Scientist: What does the target offer at the surface this binder covers?

Colleague: Mostly helix, with a few loop residues at the edge. Acidic and basic side chains sit close together there, around an exposed phenylalanine and some smaller greasy and polar residues. The target is an EVE domain-containing protein from a Dehalococcoidia bacterium, and the binder is a nanobody, whose three binding loops are called CDRs. All the structures and every change in binding here are computed, not measured.

Scientist: These are the two chains, each numbered sequentially from its first residue.

Target: MKSSPDQKPHCYFAVFGNPHTPGHVHVEEGGYGHKNLPEDLLQGDLLLLYCTGTYAKYQRSVPGFGIVSEVSKEFKKFKYDYFPFKIPLPLEYIRFQLTNQDLDKLSNIRFDSYWFFRISNESFSSVMRGALLSSNKNVF

Starting nanobody: QVQLQESGGGLVQAGGSLRLSCAASGNISGIDKVGWYRQAPGKEREFVAGINDRYTIYADSVKGRFTISRDNAKNTVYLQMNSLKPEDTAVYYCAALDLSLNRTYWGQGTQVTVSS

Modelled complex:
């Protein structure tokens, strides 16, 4: 048995509200701070970068995913490398891909700004696989 | 290992209705979700509706007009399409998701044509 079979990266839904609100950022900027940053967030963790209905450019969609590159627990900030999808993924597609447990979590989202919540690796993988199959993956 | 067969497509006048069926066979015990996608000529394939044990989910463009349902005894998922518009013209595909194997199975598609 190889060491640490449970060392898979954690996966999160990271929520972005209107980038023109003071203190908010554009999803392409590769990070932000929030008092509710998960205590377990680590370098190498995976993010689905969800833009709410108040985010005009990408409203109610996931334009890309992130890989966490830095975490500052002291300043409650993090950075990530941003990987855009060819076409932003609509929320309805995301809901179809999630496990039932993660869909339950999503159903409890308030329309307030920044939320950060854990999702399963299965949900993350399902979203990613569907994204590749629904578009020409040769763009890379 | 899983086969999906769509049926029920055809030509219909605007305002009409059609019911699509997706019959699943093979080793279906691992299927978590079944859904419908559609692809119009020159456009990307888009999600239409999905169903599992807990939820039904609809694209905004079809809410209130389309209803997804299933019959577990027949291993069949249905898409009832009402108030059809020319914009609904597309090939409709059934998709079955196995989340634990990270697999998606597709049917061959059924043509829906809505004439004005």
């Amino acid at each position: 048995m190889k060491s640490s079979p449970d060392q898979k990266p954690h996966c999160y839904f990271a929520v972005f509200g209107n980038p023109h609100t003071p203190g908010h950022v554009h999803v392409e900027e590769g990070g932000y701070g929030h008092k509710n940053l998960p205590e377990d967030l680590l370098q190498g963790d995976l993010l689905l970068l969800y833009c709410t209905g108040t985010y005009a450019k990408y409203q109610r969609s996931v334009p890309g995913f992130g890989i966490v590159s830095e975490v500052s627990k002291e300043f409650k900030k993090f950075k990530y490398d941003y990987f855009p999808f060819k076409i932003p993924l609509p929320l309805e597609y995301i809901r179809f891909q999630l496990t039932n447990q993660d869909l339950d979590k999503l159903s409890n989202i308030r329309f307030d700004s920044y939320w950060f919540f854990r999702i399963s690796n299965e949900s993350f993988s399902s979203v990613m696989r569907g994204a590749l199959l629904s578009s020409n993956k040769n763009v890379f | 290992q899983v086969q999906l067969q769509e049926s029920g497509g055809g030509l219909v006048q605007a305002g009409g209705s059609l019911r699509l069926s997706c019959a699943a066979s093979g080793n279906i015990s691992g299927i978590d979700k079944v859904g419908w996608y559609r692809q119009a000529p020159g456009k990307e394939r888009e999600f239409v509706a999905g169903i599992n044990d807990r939820y039904t989910i609809y694209a905004d463009s079809v809410k209130g007009r389309f209803t997804i349902s299933r019959d577990n005894a027949k291993n069949t998922v249905y898409l009832q399409m009402n108030s059809l518009k020319p914009e609904d013209t597309a090939v409709y595909y059934c998709a079955a998701l196995d989340l634990s194997l990270n697999r998606t199975y597709w049917g061959q598609g059924t043509q829906v044509t809505v004439s004005s």

The starting design is the current lead until something beats it. First design: arginine 54 to isoleucine and tyrosine 55 to leucine, both in CDR2. What happens?

Colleague: Predicted binding is sharply reduced, so the lead stays. In the lead, the binder's Arg54 lies against the target's Asn100 and forms a salt bridge with its Asp104, while Tyr55 covers Leu103 and hydrogen-bonds to Asp104. The double mutant gets no reliable placement, so its new contacts can't be read. Both replacements are greasy and uncharged, which probably suits acidic Asp104 poorly, but the two effects can't be separated.

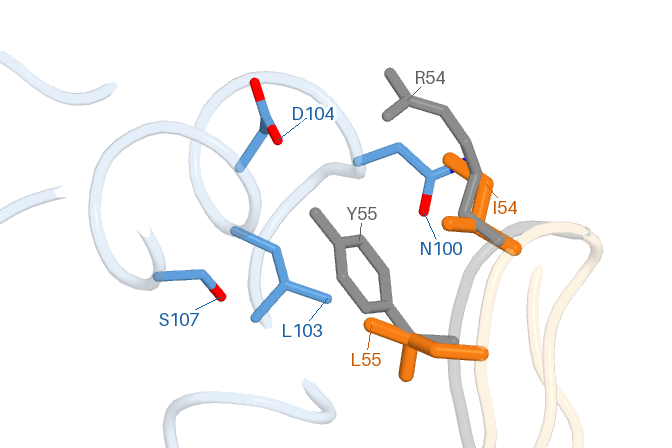
Arginine 54 to isoleucine and tyrosine 55 to leucine, with the old side chains in gray, the new ones in orange and the target's Asn100, Leu103, Asp104 and Ser107 in blue. The close-ups each come from a single predicted structure, whose polar contacts are dashed; the discussion ignores those that don't recur across predictions.

Scientist: Next, alanine 59 to proline, near the end of CDR2?

Colleague: Predicted binding is reduced, and the lead is kept. Residue 59 only grazes the target's Glu92 before and after. The visible loss is next door, where the binder's Asp60 gives up its salt bridge with the target's Arg60. Proline restricts the backbone, so it may shift that neighbor.

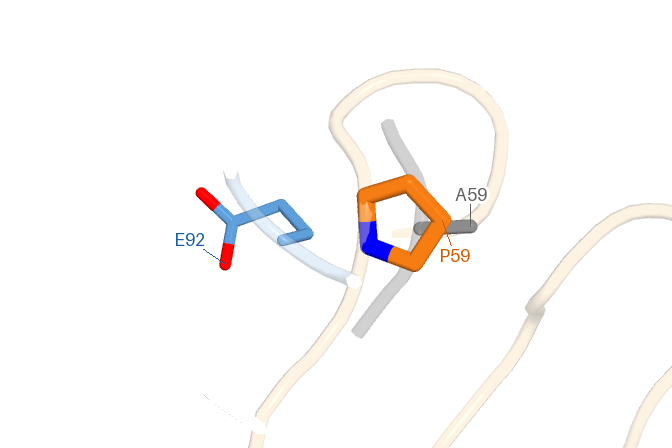
Alanine 59 to proline, shown beside the target's Glu92.

Scientist: And isoleucine 57 to aspartate in CDR2, together with threonine 104 to tyrosine in CDR3?

Colleague: Sharply reduced predicted binding; the lead doesn't change. Ile57 packs against the target's Glu92 and Arg95, and Thr104 makes only slight contact with Arg129 and Leu133. The mutant has no dependable pose. Aspartate does bring a negative charge near acidic Glu92, a likely handicap, though the tyrosine could also be at fault.

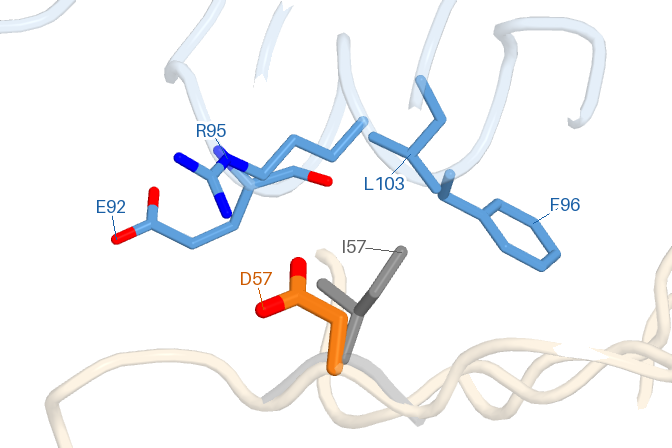
Isoleucine 57 to aspartate, laid onto the earlier design's pose, with the target's Glu92, Arg95, Phe96 and Leu103.

Scientist: Now glycine 50 to serine with arginine 54 to tyrosine, both in CDR2?

Colleague: Again predicted binding falls sharply, and the lead survives. Gly50 sits lightly by the target's Phe96, while Arg54 has its contact with Asn100 and its salt bridge with Asp104. The model can't place this mutant with confidence. Tyrosine has size but no positive charge for Asp104, which may matter; serine's share is unknown.

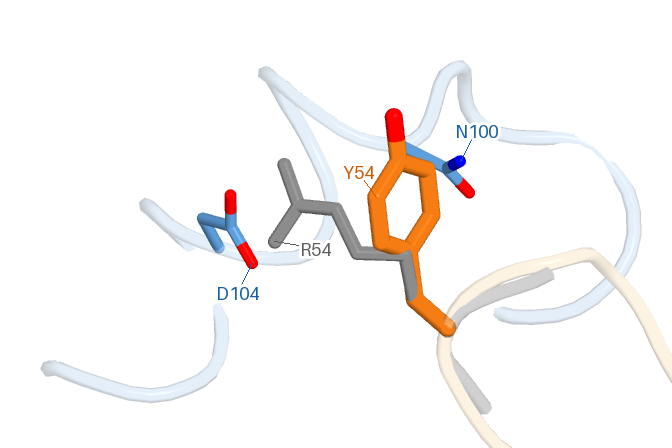
Arginine 54 to tyrosine, laid onto the earlier design's pose, with the target's Asn100 and Asp104.

Scientist: What about tyrosine 55 to asparagine plus tyrosine 58 to leucine, also in CDR2?

Colleague: The prediction is a large reduction, so this design is dropped. Tyr55 is the residue resting on the target's Leu103 and hydrogen-bonding to Asp104; Tyr58 just brushes Glu92. With no trustworthy pose for the pair, the contacts don't show which mutation does the harm.

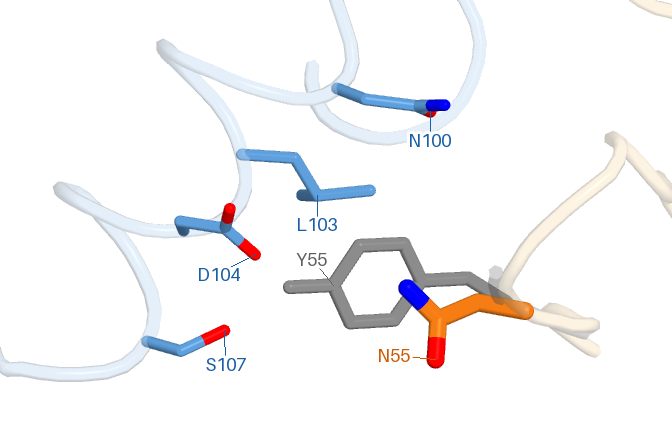
Tyrosine 55 to asparagine, laid onto the earlier design's pose, with the target's Asn100, Leu103, Asp104 and Ser107.

Scientist: Asparagine 102 to aspartate, in CDR3?

Colleague: Predicted binding is about unchanged, and the lead remains as it was. Asn102 packs on the target's Ser125 and Arg129, and its backbone hydrogen-bonds to Arg129. Asp102 keeps that backbone bond and adds a salt bridge with Arg129, to which the binder's Thr104 now hydrogen-bonds too. The opposite charges match, yet the packing is lost, and the two may roughly cancel.

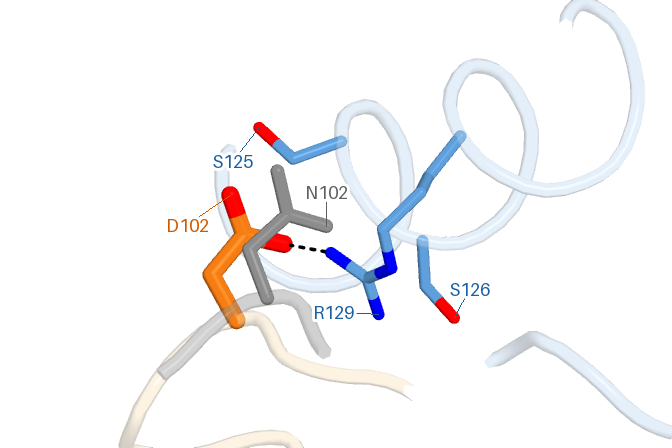
Asparagine 102 to aspartate, with the target's Ser125, Ser126 and Arg129.

Scientist: Arginine 54 to leucine, with nothing else altered?

Colleague: Predicted binding is sharply reduced, and the lead holds. This one isolates position 54. Arg54's packing on the target's Asn100 and salt bridge with Asp104 give way to a mutant with no credible pose. The likely reason is the missing positive charge, since leucine has nothing to pair with an acid.

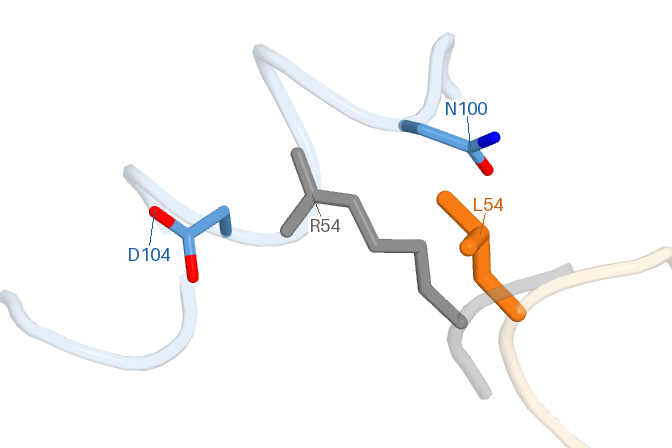
Arginine 54 to leucine, with the target's Asn100 and Asp104.

Scientist: Asparagine 52 to serine with arginine 54 to valine, both in CDR2?

Colleague: Reduced, by prediction, though less drastically; the lead is unchanged. Asn52 loses its hydrogen bond to the target's Asn100, and Val54 has neither the packing nor the salt bridge of Arg54. Both new side chains merely skim Asn100. In CDR3, Trp106 gains packing on the target's Leu133 while Asn102 loses its packing on Arg129. Two shorter side chains probably reach less well, but their shares can't be split.

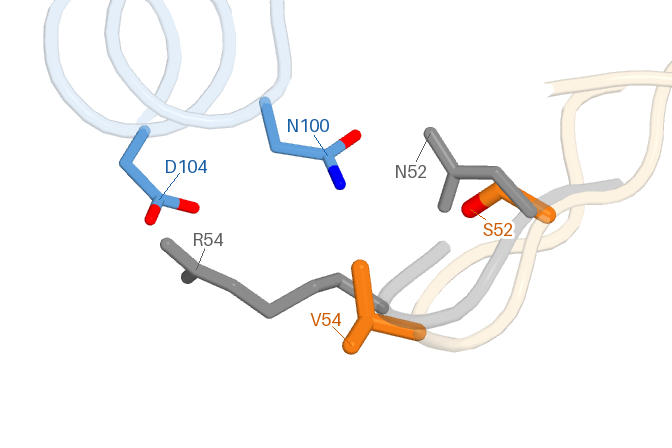
Asparagine 52 to serine and arginine 54 to valine, with the target's Asn100 and Asp104.

Scientist: Then tyrosine 55 to aspartate in CDR2, with arginine 103 to lysine in CDR3?

Colleague: Predicted binding is reduced, and the lead carries on. Tyr55's contact with the target's Leu103 and hydrogen bond to Asp104 disappear, leaving Asp55 with a faint touch on Arg95. Residue 103 grazes Arg129 either way. Asn102 and Thr104 of the binder gain hydrogen bonds to Arg129, without rescuing the design. A second acid near Asp104 may be unwelcome, although the paired lysine leaves that unproven.

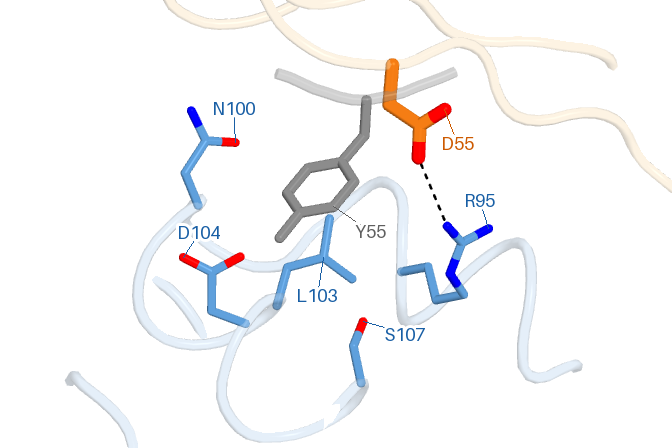
Tyrosine 55 to aspartate, with the target's Arg95, Asn100, Leu103, Asp104 and Ser107.

Scientist: Glycine 35 to aspartate in CDR1 and leucine 99 to isoleucine in CDR3?

Colleague: A large predicted reduction, so the lead stays put. Gly35 lightly meets the target's Phe96, and Leu99 packs on Thr99. No firm pose comes back for the mutant. Isoleucine is close to leucine in character, while aspartate puts a charge beside an aromatic ring, so Asp35 is the likelier culprit, but nothing here isolates it.

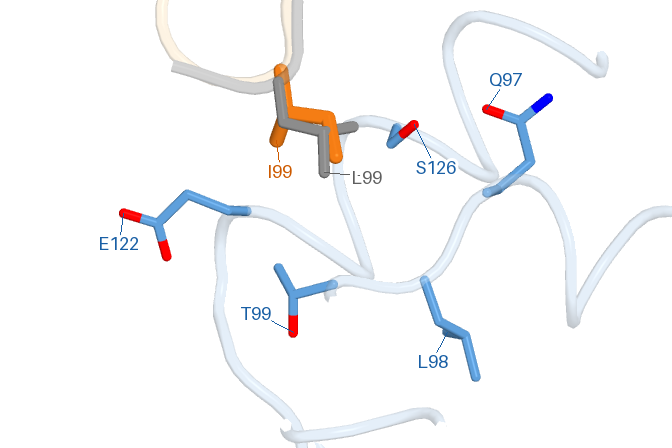
Leucine 99 to isoleucine, laid onto the earlier design's pose, with the target's Gln97, Leu98, Thr99, Glu122 and Ser126.

Scientist: Lysine 33 to arginine, in CDR1?

Colleague: Predicted binding is improved, and this design becomes the current lead. Arg33 repeats what Lys33 does: it hydrogen-bonds to the backbone of the target's Phe96 and Leu98 and packs on the Phe96 ring. Elsewhere, the binder's Asn102 gains a hydrogen bond to Arg129, and Trp106 now packs on Leu133. Arginine keeps the positive charge and has a broader flat group, which may suit the ring, though the contacts at 33 look the same.

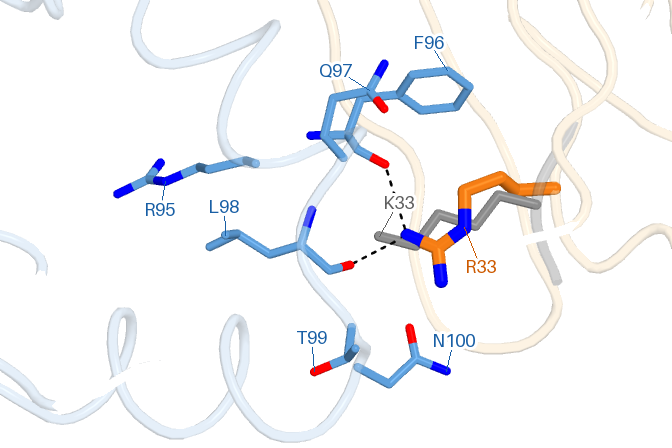
Lysine 33 to arginine, with the target's Arg95, Phe96, Gln97, Leu98, Thr99 and Asn100.

Scientist: On that lead, valine 34 to glycine in CDR1 and glycine 50 to glutamine in CDR2?

Colleague: Predicted binding is sharply reduced, and the Arg33 design remains the lead. Both original residues make only marginal contact with the target's Phe96, and the mutant has no pose worth reading. One position loses its side chain and the other gains a bulky one; the contacts don't say which matters.

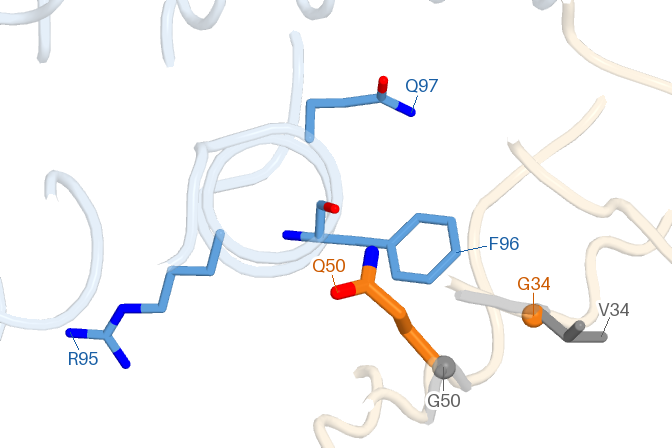
Valine 34 to glycine and glycine 50 to glutamine, laid onto the earlier design's pose, with the target's Arg95, Phe96 and Gln97.

Scientist: Tyrosine 55 to asparagine with isoleucine 57 to phenylalanine, both in CDR2?

Colleague: Predicted binding is improved, so both mutations join Arg33 in the new lead. Tyr55's packing on the target's Leu103 shrinks to a light touch by Asn55. Residue 57 moves from Glu92 and Arg95 to packing on Arg95, Phe96 and Leu103. The binder's Asp53 gains a hydrogen bond to Asn100, Tyr58's backbone gains one to Glu92, and Asp60 no longer sits close to Glu92, a like charge. Phenylalanine's large aromatic face plausibly covers the greasy patch better, but the pair shares the credit.

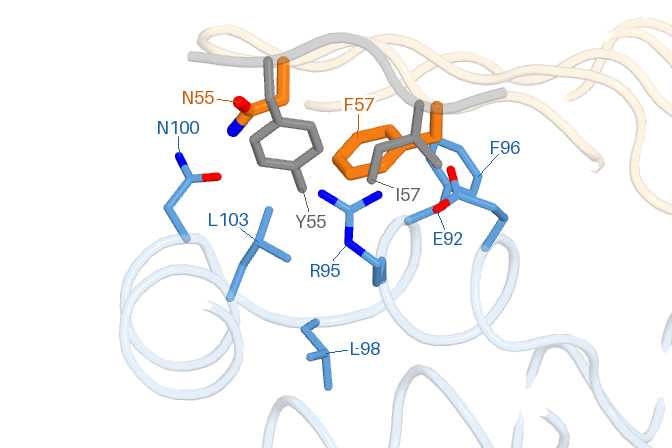
Tyrosine 55 to asparagine and isoleucine 57 to phenylalanine, with the target's Glu92, Arg95, Phe96, Leu98, Asn100 and Leu103.

Scientist: From there, phenylalanine 57 to proline?

Colleague: Predicted binding drops sharply; Phe57 is retained. Pro57 packs on the target's Glu92 and Phe96 but loses Arg95 and Leu103. The hydrogen bonds from the binder's Asn52 and Asp53 to Asn100 vanish, as does the one from Tyr58's backbone to Glu92. New hydrogen bonds, Arg33 to Asn100 and Thr104 to Arg129, don't compensate. Proline lacks the aromatic ring and stiffens the loop, and either could contribute.

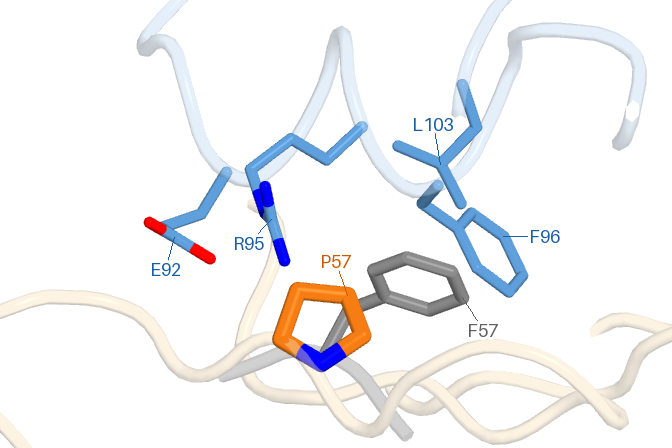
Phenylalanine 57 to proline, with the target's Glu92, Arg95, Phe96 and Leu103.

Scientist: Arginine 33 to glutamate, in CDR1?

Colleague: Sharply reduced, according to the prediction, and the lead keeps Arg33. That side chain holds the backbone of the target's Phe96 and Leu98 and packs on Phe96. With glutamate, no convincing pose emerges. Reversing the charge probably removes what makes both lysine and arginine workable here.

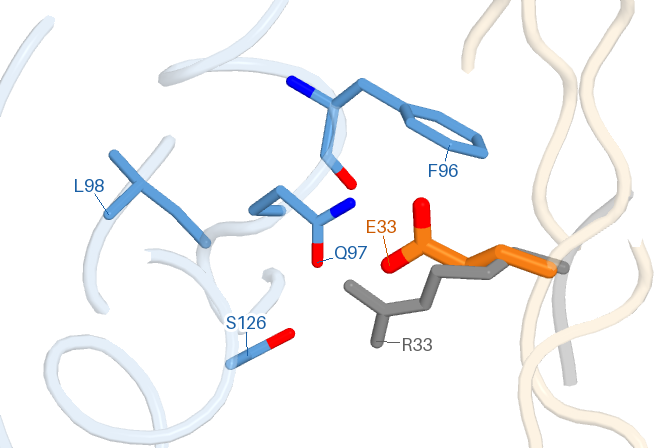
Arginine 33 to glutamate, laid onto the earlier design's pose, with the target's Phe96, Gln97, Leu98 and Ser126.

Scientist: Leucine 97 to isoleucine, in CDR3?

Colleague: Predicted binding is essentially unchanged, so the lead stands. Leu97 lightly touches the target's Gln97 and Ser126; Ile97 packs on Phe96 instead, and the binder's Arg45 picks up packing on Phe140. The two side chains are similar in size and greasiness, which fits the small effect.

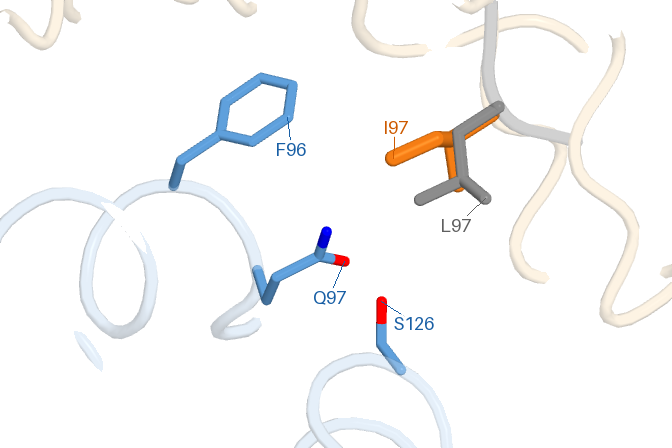
Leucine 97 to isoleucine, with the target's Phe96, Gln97 and Ser126.

Scientist: Aspartate 53 to glutamate, in CDR2?

Colleague: No real change in predicted binding, and the lead keeps Asp53. Its hydrogen bond to the target's Asn100 goes, and Glu53 finds no lasting partner. That bond therefore seems to add little on its own.

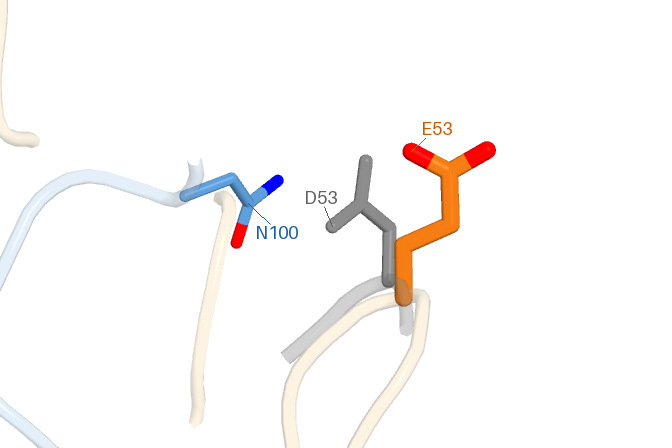
Aspartate 53 to glutamate, with the target's Asn100.

Scientist: Phenylalanine 57 to isoleucine in CDR2, with asparagine 102 to glycine in CDR3?

Colleague: Predicted binding is sharply reduced, and the lead is untouched. The whole binder is placed differently: Ile57 packs on the target's His26, Glu28 and Glu29 rather than Arg95, Phe96 and Leu103. Asn102's slight contact with Arg129 is gone, and Gly102 has no settled contact. Losing the aromatic ring may loosen the original placement, but the glycine could share the blame.

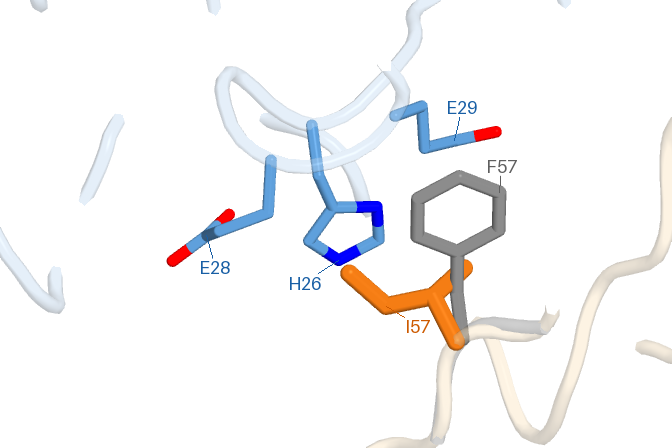
Phenylalanine 57 to isoleucine, with the old binder laid onto the new pose and the target's His26, Glu28 and Glu29.

Scientist: So which design ends up best?

Colleague: The one carrying arginine 33, asparagine 55 and phenylalanine 57. Its predicted binding is far better than the starting design's, with moderate confidence in the modelled interface.

Final nanobody: QVQLQESGGGLVQAGGSLRLSCAASGNISGIDRVGWYRQAPGKEREFVAGINDRNTFYADSVKGRFTISRDNAKNTVYLQMNSLKPEDTAVYYCAALDLSLNRTYWGQGTQVTVSS

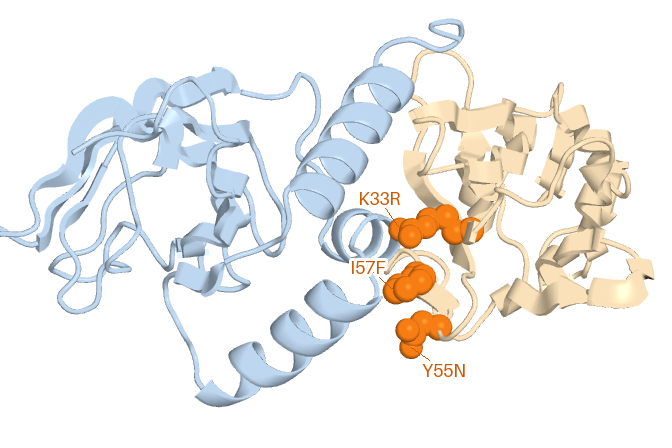
The whole final complex, with the target in pale blue, the binder in pale orange and the side chains that differ from the start as orange spheres.

Scientist: What does this target want from a binder, then?

Colleague: The predictions favor a positive charge at binder position 33, arginine over lysine, held against the target's Phe96 and the backbone beside it; glutamate there is strongly disfavored. They favor arginine at 54, facing Asp104. Every uncharged replacement tried there scores worse, and leucine does so by itself.

At 57 they favor a large aromatic side chain over Arg95, Phe96 and Leu103. Phenylalanine arrives together with Asn55, so its own share is uncertain, but proline alone undoes the gain. Position 55 is less clear: asparagine works beside Phe57, yet appears in a failing pair with Leu58.

Scientist: And where is there freedom, or danger?

Colleague: Glutamate at 53, isoleucine at 97 and aspartate at 102 are each predicted to be tolerated. Proline is best avoided at 57 and 59. Asn52 hydrogen-bonds to the target's Asn100, but serine there is tried only alongside Val54. Glu44, Phe47 and Asp60 of the framework also line the modelled interface, facing Lys86 and Ile87, then Glu92, Tyr93 and Phe96, then Arg60; none of them is mutated here, so keeping them is the cautious choice. Changes at 34, 35, 50, 58, 99, 103 and 104 occur only in losing pairs, so their separate effects remain open.